# A nanobody against a DUF192 domain-containing protein from Burkholderiales

Target sequence: MTYIKPMTHAYRPFARRTAVAWLAGLVLSLALPAGAQDRAQRLPAVELRAGFHLIRAKVARTPEQRAIGLMHRKELGANDGMLFVFEQPATQCFWMKNTLIPLSIAFLDDQGRVVNIADMQPQSLDSHCSARPVRFALEMNQGWFARRGIEPGFKLDGPPFAPAR

Starting nanobody, numbered sequentially along the chain: QVQLVESGGGLVQAGGSLRLSCAASGITSKIKSMGWYRQAPGKERELVAGISRRGRNTYYADSVKGRFTISRDNAKNTVYLQMNSLKPEDTAVYYCAAIVSRREFKTYWGQGTQVTVSS

The two are predicted to dock like this:
């Protein structure tokens, strides 16, 4: 799953992964990171709740984390997901470039309330956008929300949506 | 703050029944809902059944609908899972969970009780 920049001019700008080596002609030596990019970004996880259902969501906050998303993953645990967090509310758009598993995305307002949900096909470049400005998007295995009766207006709970301690 | 103690697990033959109990203690007024989860070896923990504080809303996983019944006794702060027509596939450690809803976002877990269904 790759994050697409918001619709600022009715177009979708590319977010390309920057090569890890920005070198001025010299080969990287010992500092080359072990490649975990295709197997596991090590992202912090939070527990979210949808009624009785618990979700283990990895949190993607930086532009790089959001751009990588769930790309190249061959599977996702039954109740595992990814929560995309944006600094400012905006119409957020996603596609499934380089994403191999079928996903559903729920766009959430500041209080964790579902604005709209879309089912997304593997590797499709079709754009799926929030129906209004949001700061959150949650990806789960395709059909996860529908099988649990989760529809627009449903309120999820979790630390990103609760008051700070 | 909230402690949960499960009981009622054990070994039973397929087709038999067991009743699990989960007694909640501590600051139980914060509990929004309680539920039963199970985890078989090598599998992810899954939600089996849930019940709201006042008992008006319940949930059952498709795999247990019609066989399991969740209930609660508010006077005892206890939630029950009646498990009928047990199958070997129901073999797992069963965990009680309590979800609180005030300012604290937290799920409390019991230690688990083993249920083993022999064929």
């Amino acid at each position: 799953m790759t994050y697409i920049k918001p619709m600022t001019h009715a177009y979708r700008p590319f977010a390309r992964r920057t090569a890890v080596a920005w070198l001025a002609g010299l080969v990287l030596s010992l500092a080359l990171p072990a490649g975990a990019q295709d197997r596991a970004q090590r992202l912090p996880a939070v527990e979210l709740r949808a009624g009785f259902h618990l979700i283990r969501a990895k949190v993607a906050r930086t532009p790089e984390q959001r751009a990588i998303g769930l790309m190249h993953r061959k599977e996702l645990g039954a109740n595992d997901g990814m929560l995309f967090v944006f600094e400012q509310p905006a119409t957020q758009c996603f596609w499934m470039k380089n994403t191999l598993i079928p996903l559903s995305i729920a766009f959430l307002d500041d209080q964790g309330r579902v604005v709209n949900i879309a089912d997304m096909q593997p590797q499709s470049l079709d754009s799926h956008c929030s129906a209004r400005p949001v700061r959150f998007a949650l990806e789960m295995n395709q059909g996860w929300f529908a099988r649990r009766g989760i529809e627009p207006g449903f309120k999820l709970d979790g630390p990103p949506f609760a008051p700070a301690r | 703050q909230v402690q949960l103690v499960e009981s009622g697990g054990g070994l039973v033959q397929a087709g038999g029944s067991l009743r699990l109990s989960c007694a909640a203690s501590g600051i139980t007024s914060k509990i929004k809902s309680m539920g039963w989860y199970r985890q078989a070896p090598g599998k992810e923990r899954e939600l089996v059944a849930g019940i709201s504080r006042r008992g008006r809303n319940t949930y059952y996983a498709d795999s247990v609908k019609g066989r399991f019944t969740i209930s609660r006794d508010n006077a005892k702060n206890t939630v029950y899972l009646q498990m009928n027509s047990l199958k070997p596939e129901d073999t797992a450690v069963y965990y009680c969970a309590a979800i609180v809803s005030r300012r604290e976002f937290k799920t409390y877990w019991g230690q688990g009780t083993q249920v083993t269904v022999s064929s």

No binding measurements underlie this account; every structure and effect was computed.

## CDR3 and the target's 47–49 strand and 157–159 loop

The first mutant, I51L+F105M, was made from the starting nanobody, which served as the initial working design. Binder Ile51 in CDR2 only grazed target Phe52, whereas binder Phe105 in CDR3 lay against target Glu47, Arg49, Asp157, Gly158 and Pro159. The pair was predicted to destabilize the complex greatly, and no reliable binding arrangement emerged. Methionine is hydrophobic but flexible, so it may have replaced a flat ring poorly, although the CDR2 edit could also have contributed.

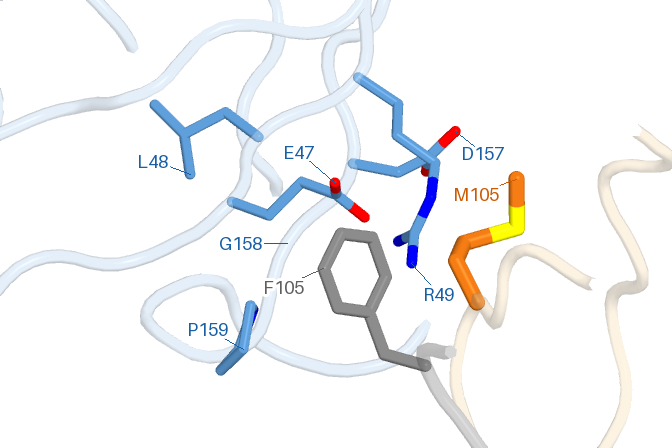
F105M beside target Glu47, Arg49 and Asp157–Pro159, with the old side chain gray, the new one orange and target residues blue. Each close-up shows one of several predicted models, with close polar atoms joined by dashes; a bond that most other predictions lack is treated as absent in the text.

Y59F+F105R removed the hydroxyl from binder Tyr59, a CDR2 residue resting on target Phe52 and His53, and put a positive charge at 105. The predicted effect was strongly negative. The nanobody could not be placed with confidence. Arginine might have paired with target Glu47 or Asp157, but it would also have approached target Arg49 and given up the ring's packing.

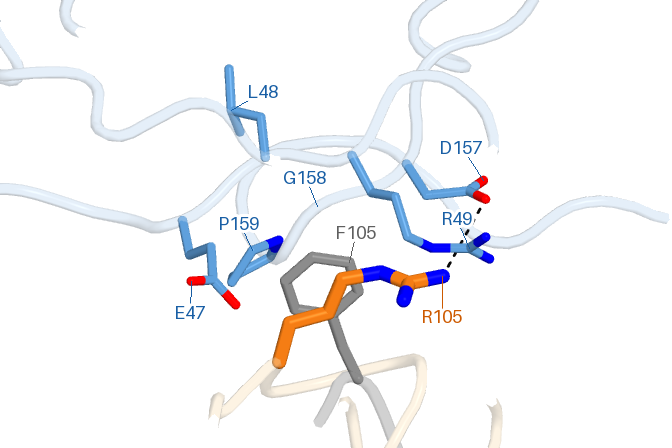
F105R near target Glu47, Arg49 and Asp157–Pro159.

K32E+F105R combined that arginine with a charge reversal at binder Lys32 in CDR1, which formed a salt bridge with target Asp157. A large destabilization was predicted, again without a dependable model of the complex. Glutamate would have faced another acid, plausibly adding repulsion to the loss of Phe105.

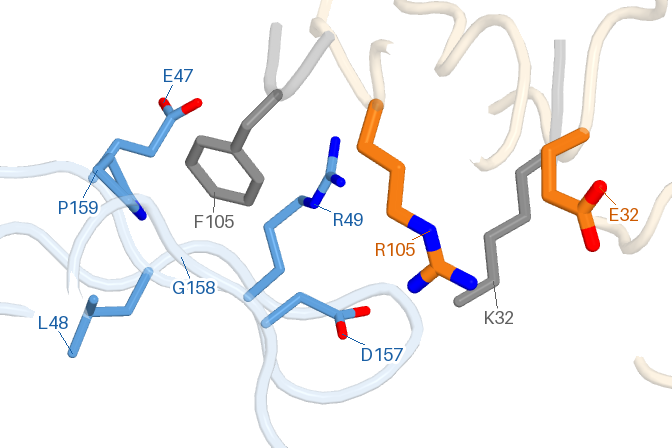
K32E+F105R laid onto the earlier design's pose, with target Glu47, Arg49 and Asp157–Pro159.

In K32Q+F105G, the lysine paired with target Asp157 became neutral, and the side chain between the target's strand and loop was removed. This mutant was predicted to destabilize the complex severely. Its placement was uncertain. Glutamine cannot form a salt bridge, and glycine probably left a gap while loosening CDR3.

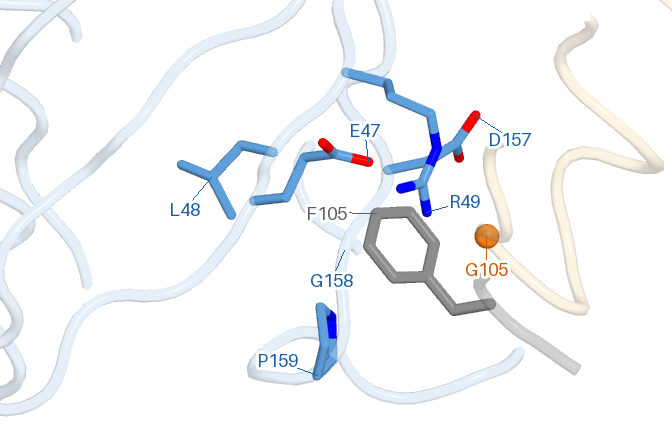
F105G with target Glu47, Arg49 and Asp157–Pro159.

S52M+F105D enlarged binder Ser52 in CDR2, which just brushed target Phe52, and replaced the ring at 105 with a short acid. The predicted effect was heavily negative, and no convincing pose resulted. Despite the nearby target Arg49, aspartate may have been repelled by target Glu47 and Asp157, and it offered little surface to Pro159.

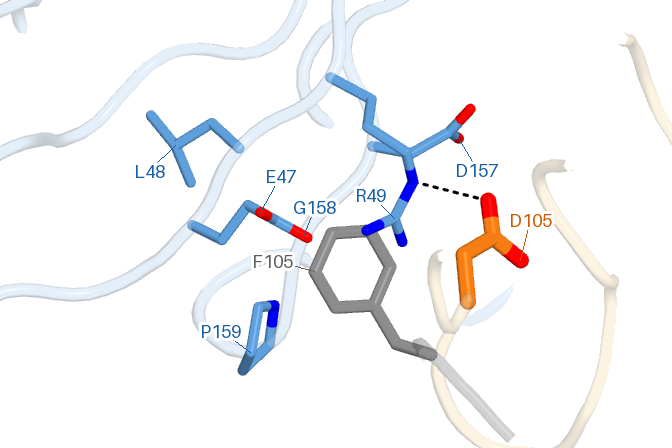
F105D among target Glu47, Arg49 and Asp157–Pro159.

K32E+F105A reversed the charge facing target Asp157 and trimmed Phe105 to a methyl group. The complex was predicted to be much less stable. Its geometry remained unresolved. Alanine brings neither a charge nor glycine's flexibility, so lost packing was a plausible cause, though inseparable from the edit at Lys32.

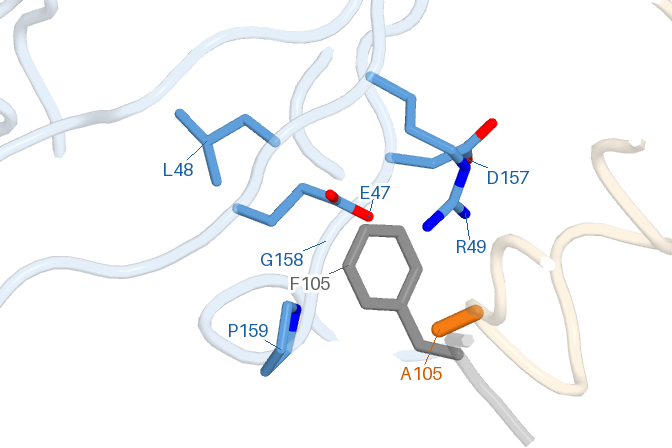
F105A opposite target Glu47, Arg49 and Asp157–Pro159.

## Around target Phe52 and the neighboring strands

Y59L+K106G changed the tyrosine lying on target Phe52 and His53, along with binder Lys106 in CDR3, whose backbone hydrogen-bonded to target Arg49. The predicted effect was negative, though milder than in the preceding mutants. No trustworthy pose was obtained. Leucine may have matched the target's rings less well, and glycine, while retaining the backbone groups, may have made the loop too mobile.

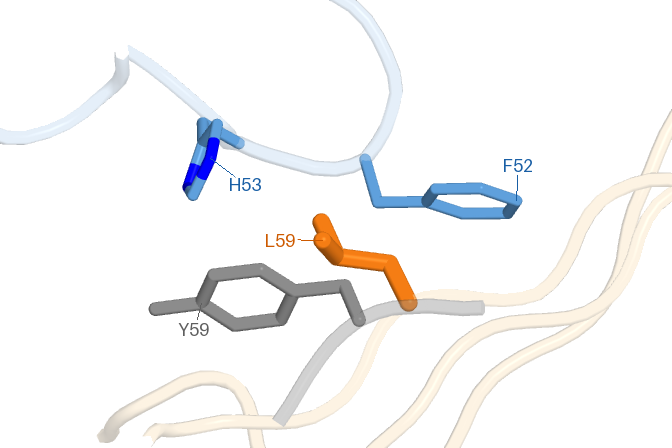
Y59L next to target Phe52 and His53.

S33R+G50S added bulk at two binder positions: Ser33 in CDR1, which sat against target Phe52, and Gly50 in CDR2, which skimmed the same ring. The edits were predicted to destabilize the complex sharply, leaving its arrangement in doubt. Crowding at position 50 or an ill-suited long, positive side chain at 33 could have been responsible.

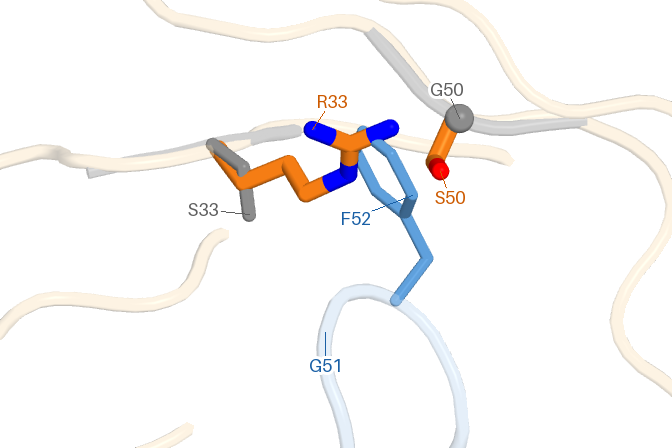
S33R+G50S laid onto the earlier design's pose, with target Gly51 and Phe52.

S52K+F105L put a long, charged residue in place of the serine at the edge of target Phe52, and a branched one in place of the ring spanning target Arg49 and Pro159. Here the predicted effect was strongly negative. No credible placement was found. The result hinted that hydrophobicity alone was insufficient at 105, although the lysine may have carried its own cost.

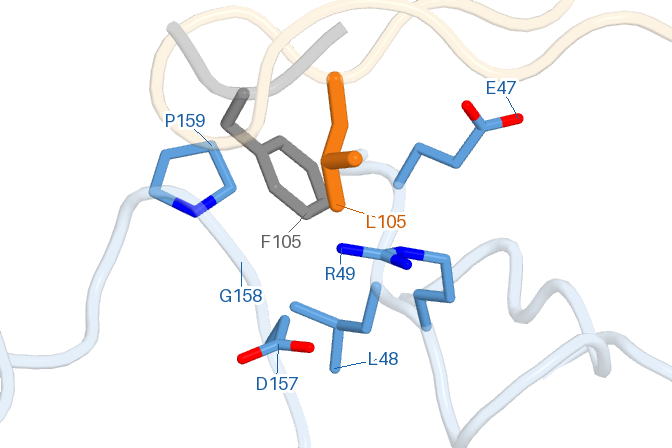
F105L facing target Glu47, Arg49 and Asp157–Pro159.

N57R+I99L changed binder Asn57 in CDR2, in marginal contact with target Phe52, and binder Ile99 in CDR3, which leaned on target Arg49 and Leu54. This pair was predicted to stabilize the complex and became the working design. Arg57 now lay against target Phe52, while Leu99 kept the same partners as isoleucine. Arginine can interact favorably with an aromatic ring, and leucine's different branching may have improved the fit, but neither edit was tested alone.

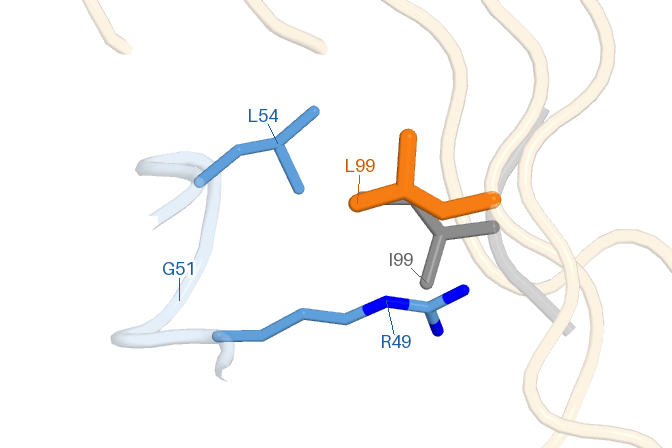
I99L beside target Arg49, Gly51 and Leu54.

## CDR1 and CDR3 across the target's surface

S33G+F105E, built on the new working design, removed the serine side chain touching target Phe52 and made position 105 acidic. Phe105 had by then added target Leu48 to its contacts. A major destabilization was predicted, with no well-defined pose. Like aspartate, glutamate probably sat badly near target Glu47 and Asp157, and Gly33 may have cost further packing.

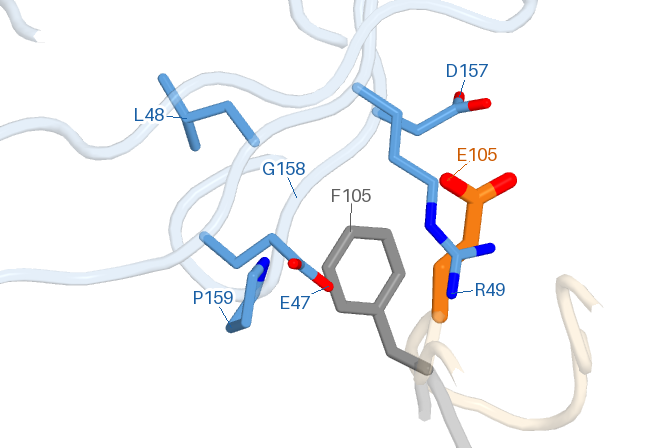
F105E laid onto the earlier design's pose, with target Glu47–Arg49 and Asp157–Pro159.

S33H+F105Y gave binder Ser33, beside target Phe52, a ring and added a hydroxyl to Phe105, between the target's strand and loop. The predicted effect was roughly neutral, so the working design was retained. His33 kept the Phe52 contact, and Tyr105 held target Asp157–Pro159 but lost Glu47–Arg49. Binder Arg102 also lost its packing and salt bridge with target Asp157, along with an unfavorable proximity to target Lys155. Tyrosine was the only replacement so far to preserve an aromatic ring at 105, which may explain why it was tolerated.

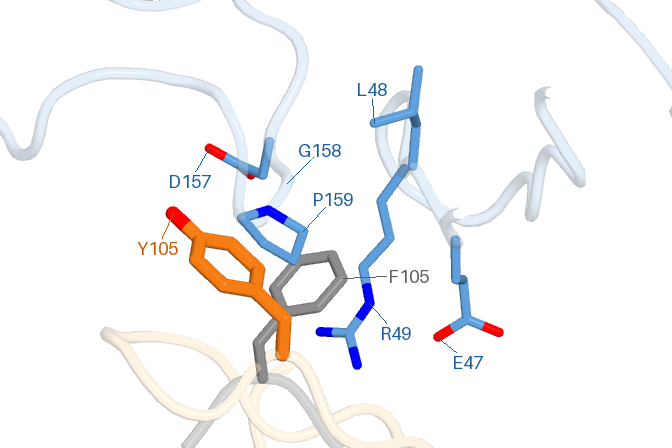
F105Y with target Glu47–Arg49 and Asp157–Pro159.

S33D+R53S placed an acid at the serine contacting target Phe52 and shortened binder Arg53 in CDR2, which had no persistent target contact. The predicted effect was positive, and both edits entered the working design. Asp33 still touched Phe52, Ser53 made no lasting contact, and binder Arg102 again moved away from target Asp157 and Lys155. These contacts did not clearly explain the gain. Both edits lowered the binder's net charge, which might have suited the area around target Arg49.

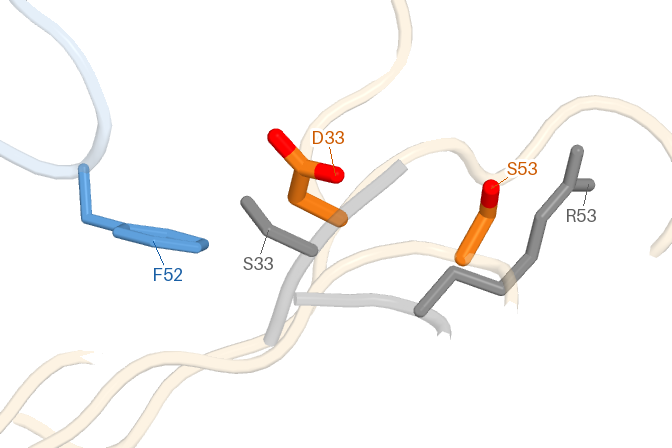
S33D+R53S with target Phe52.

M34W+F105M enlarged binder Met34 in CDR1, which scarcely reached target Phe52, and revisited methionine in place of the ring spanning the target's strand and loop. The mutant was predicted to destabilize the complex substantially. Trp34 made no closer contact, and Met105 kept target Arg49, Asp157 and Gly158 but lost Glu47 and Pro159. That smaller footprint supported the case for a ring, although tryptophan could also have strained the nanobody's fold.

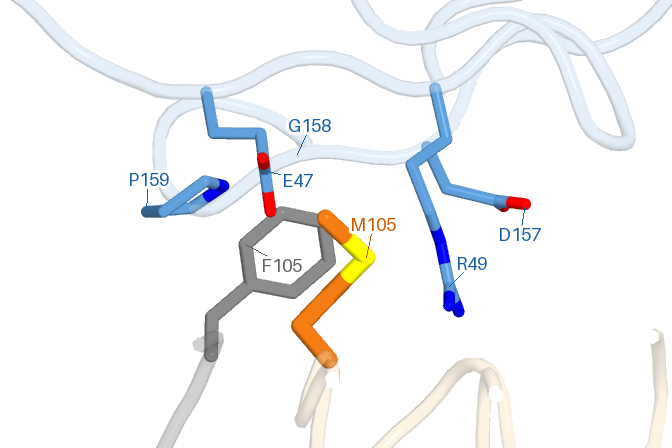
F105M near target Glu47, Arg49 and Asp157–Pro159.

S29F+V100P changed binder Ser29 in CDR1, which had no stable target contact, and binder Val100 in CDR3, whose backbone hydrogen-bonded to target Arg49. The edits were predicted to stabilize the complex and were carried forward. Phe29 formed no steady contact, while Pro100 preserved the hydrogen bond and reached target Leu54. Elsewhere, binder Asp33 gained packing and a salt bridge with target Arg49, binder Leu99 met target Phe52, and binder Lys106 lost its backbone bond to Arg49. Proline may have stiffened CDR3 in a favorable shape, though an indirect contribution from Phe29 could not be excluded.

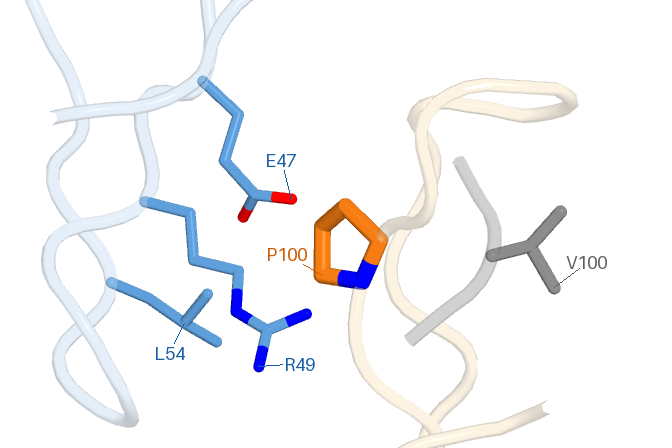
V100P beside target Glu47, Arg49 and Leu54.

## The whole interface

The best design carried S29F+S33D+R53S+N57R+I99L+V100P. It was predicted to form a far more stable complex than the starting nanobody, with a confidently modelled interface.

Final sequence: QVQLVESGGGLVQAGGSLRLSCAASGITFKIKDMGWYRQAPGKERELVAGISSRGRRTYYADSVKGRFTISRDNAKNTVYLQMNSLKPEDTAVYYCAALPSRREFKTYWGQGTQVTVSS

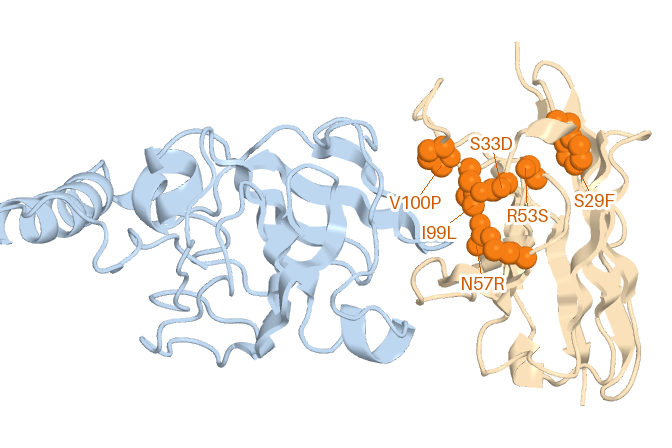
The final complex, with the target pale blue, the binder pale orange and side chains that differ from the start as orange spheres.

The predictions favored an aromatic ring at binder position 105, preferably phenylalanine for its reach across target Glu47–Arg49 and Asp157–Pro159. Every mutant with a small, charged or aliphatic residue there fared much worse, though each carried a second edit.

Around target Arg49, they favored binder Asp33 for a salt bridge and Pro100 for a backbone hydrogen bond. Target Phe52, His53 and Leu54 were covered by hydrophobic and aromatic side chains: binder Leu99, Pro100 and Tyr59, with framework Tyr37, Leu47 and Trp109. Hydrogen bonds also ran from binder Tyr37 and Glu44 to the backbone of target Phe52 and Ala78, respectively, and from binder Thr107 to target Glu47. Those framework residues and Thr107 were never varied. Lys32 and Arg57 were retained but were not among the final design's main contacts.

Overall, the predictions favored keeping the ring at 105, leucine and proline at 99 and 100, and a short acid at 33. With less certainty, they argued against replacing Tyr59, placing arginine at 33, or putting glycine at 106.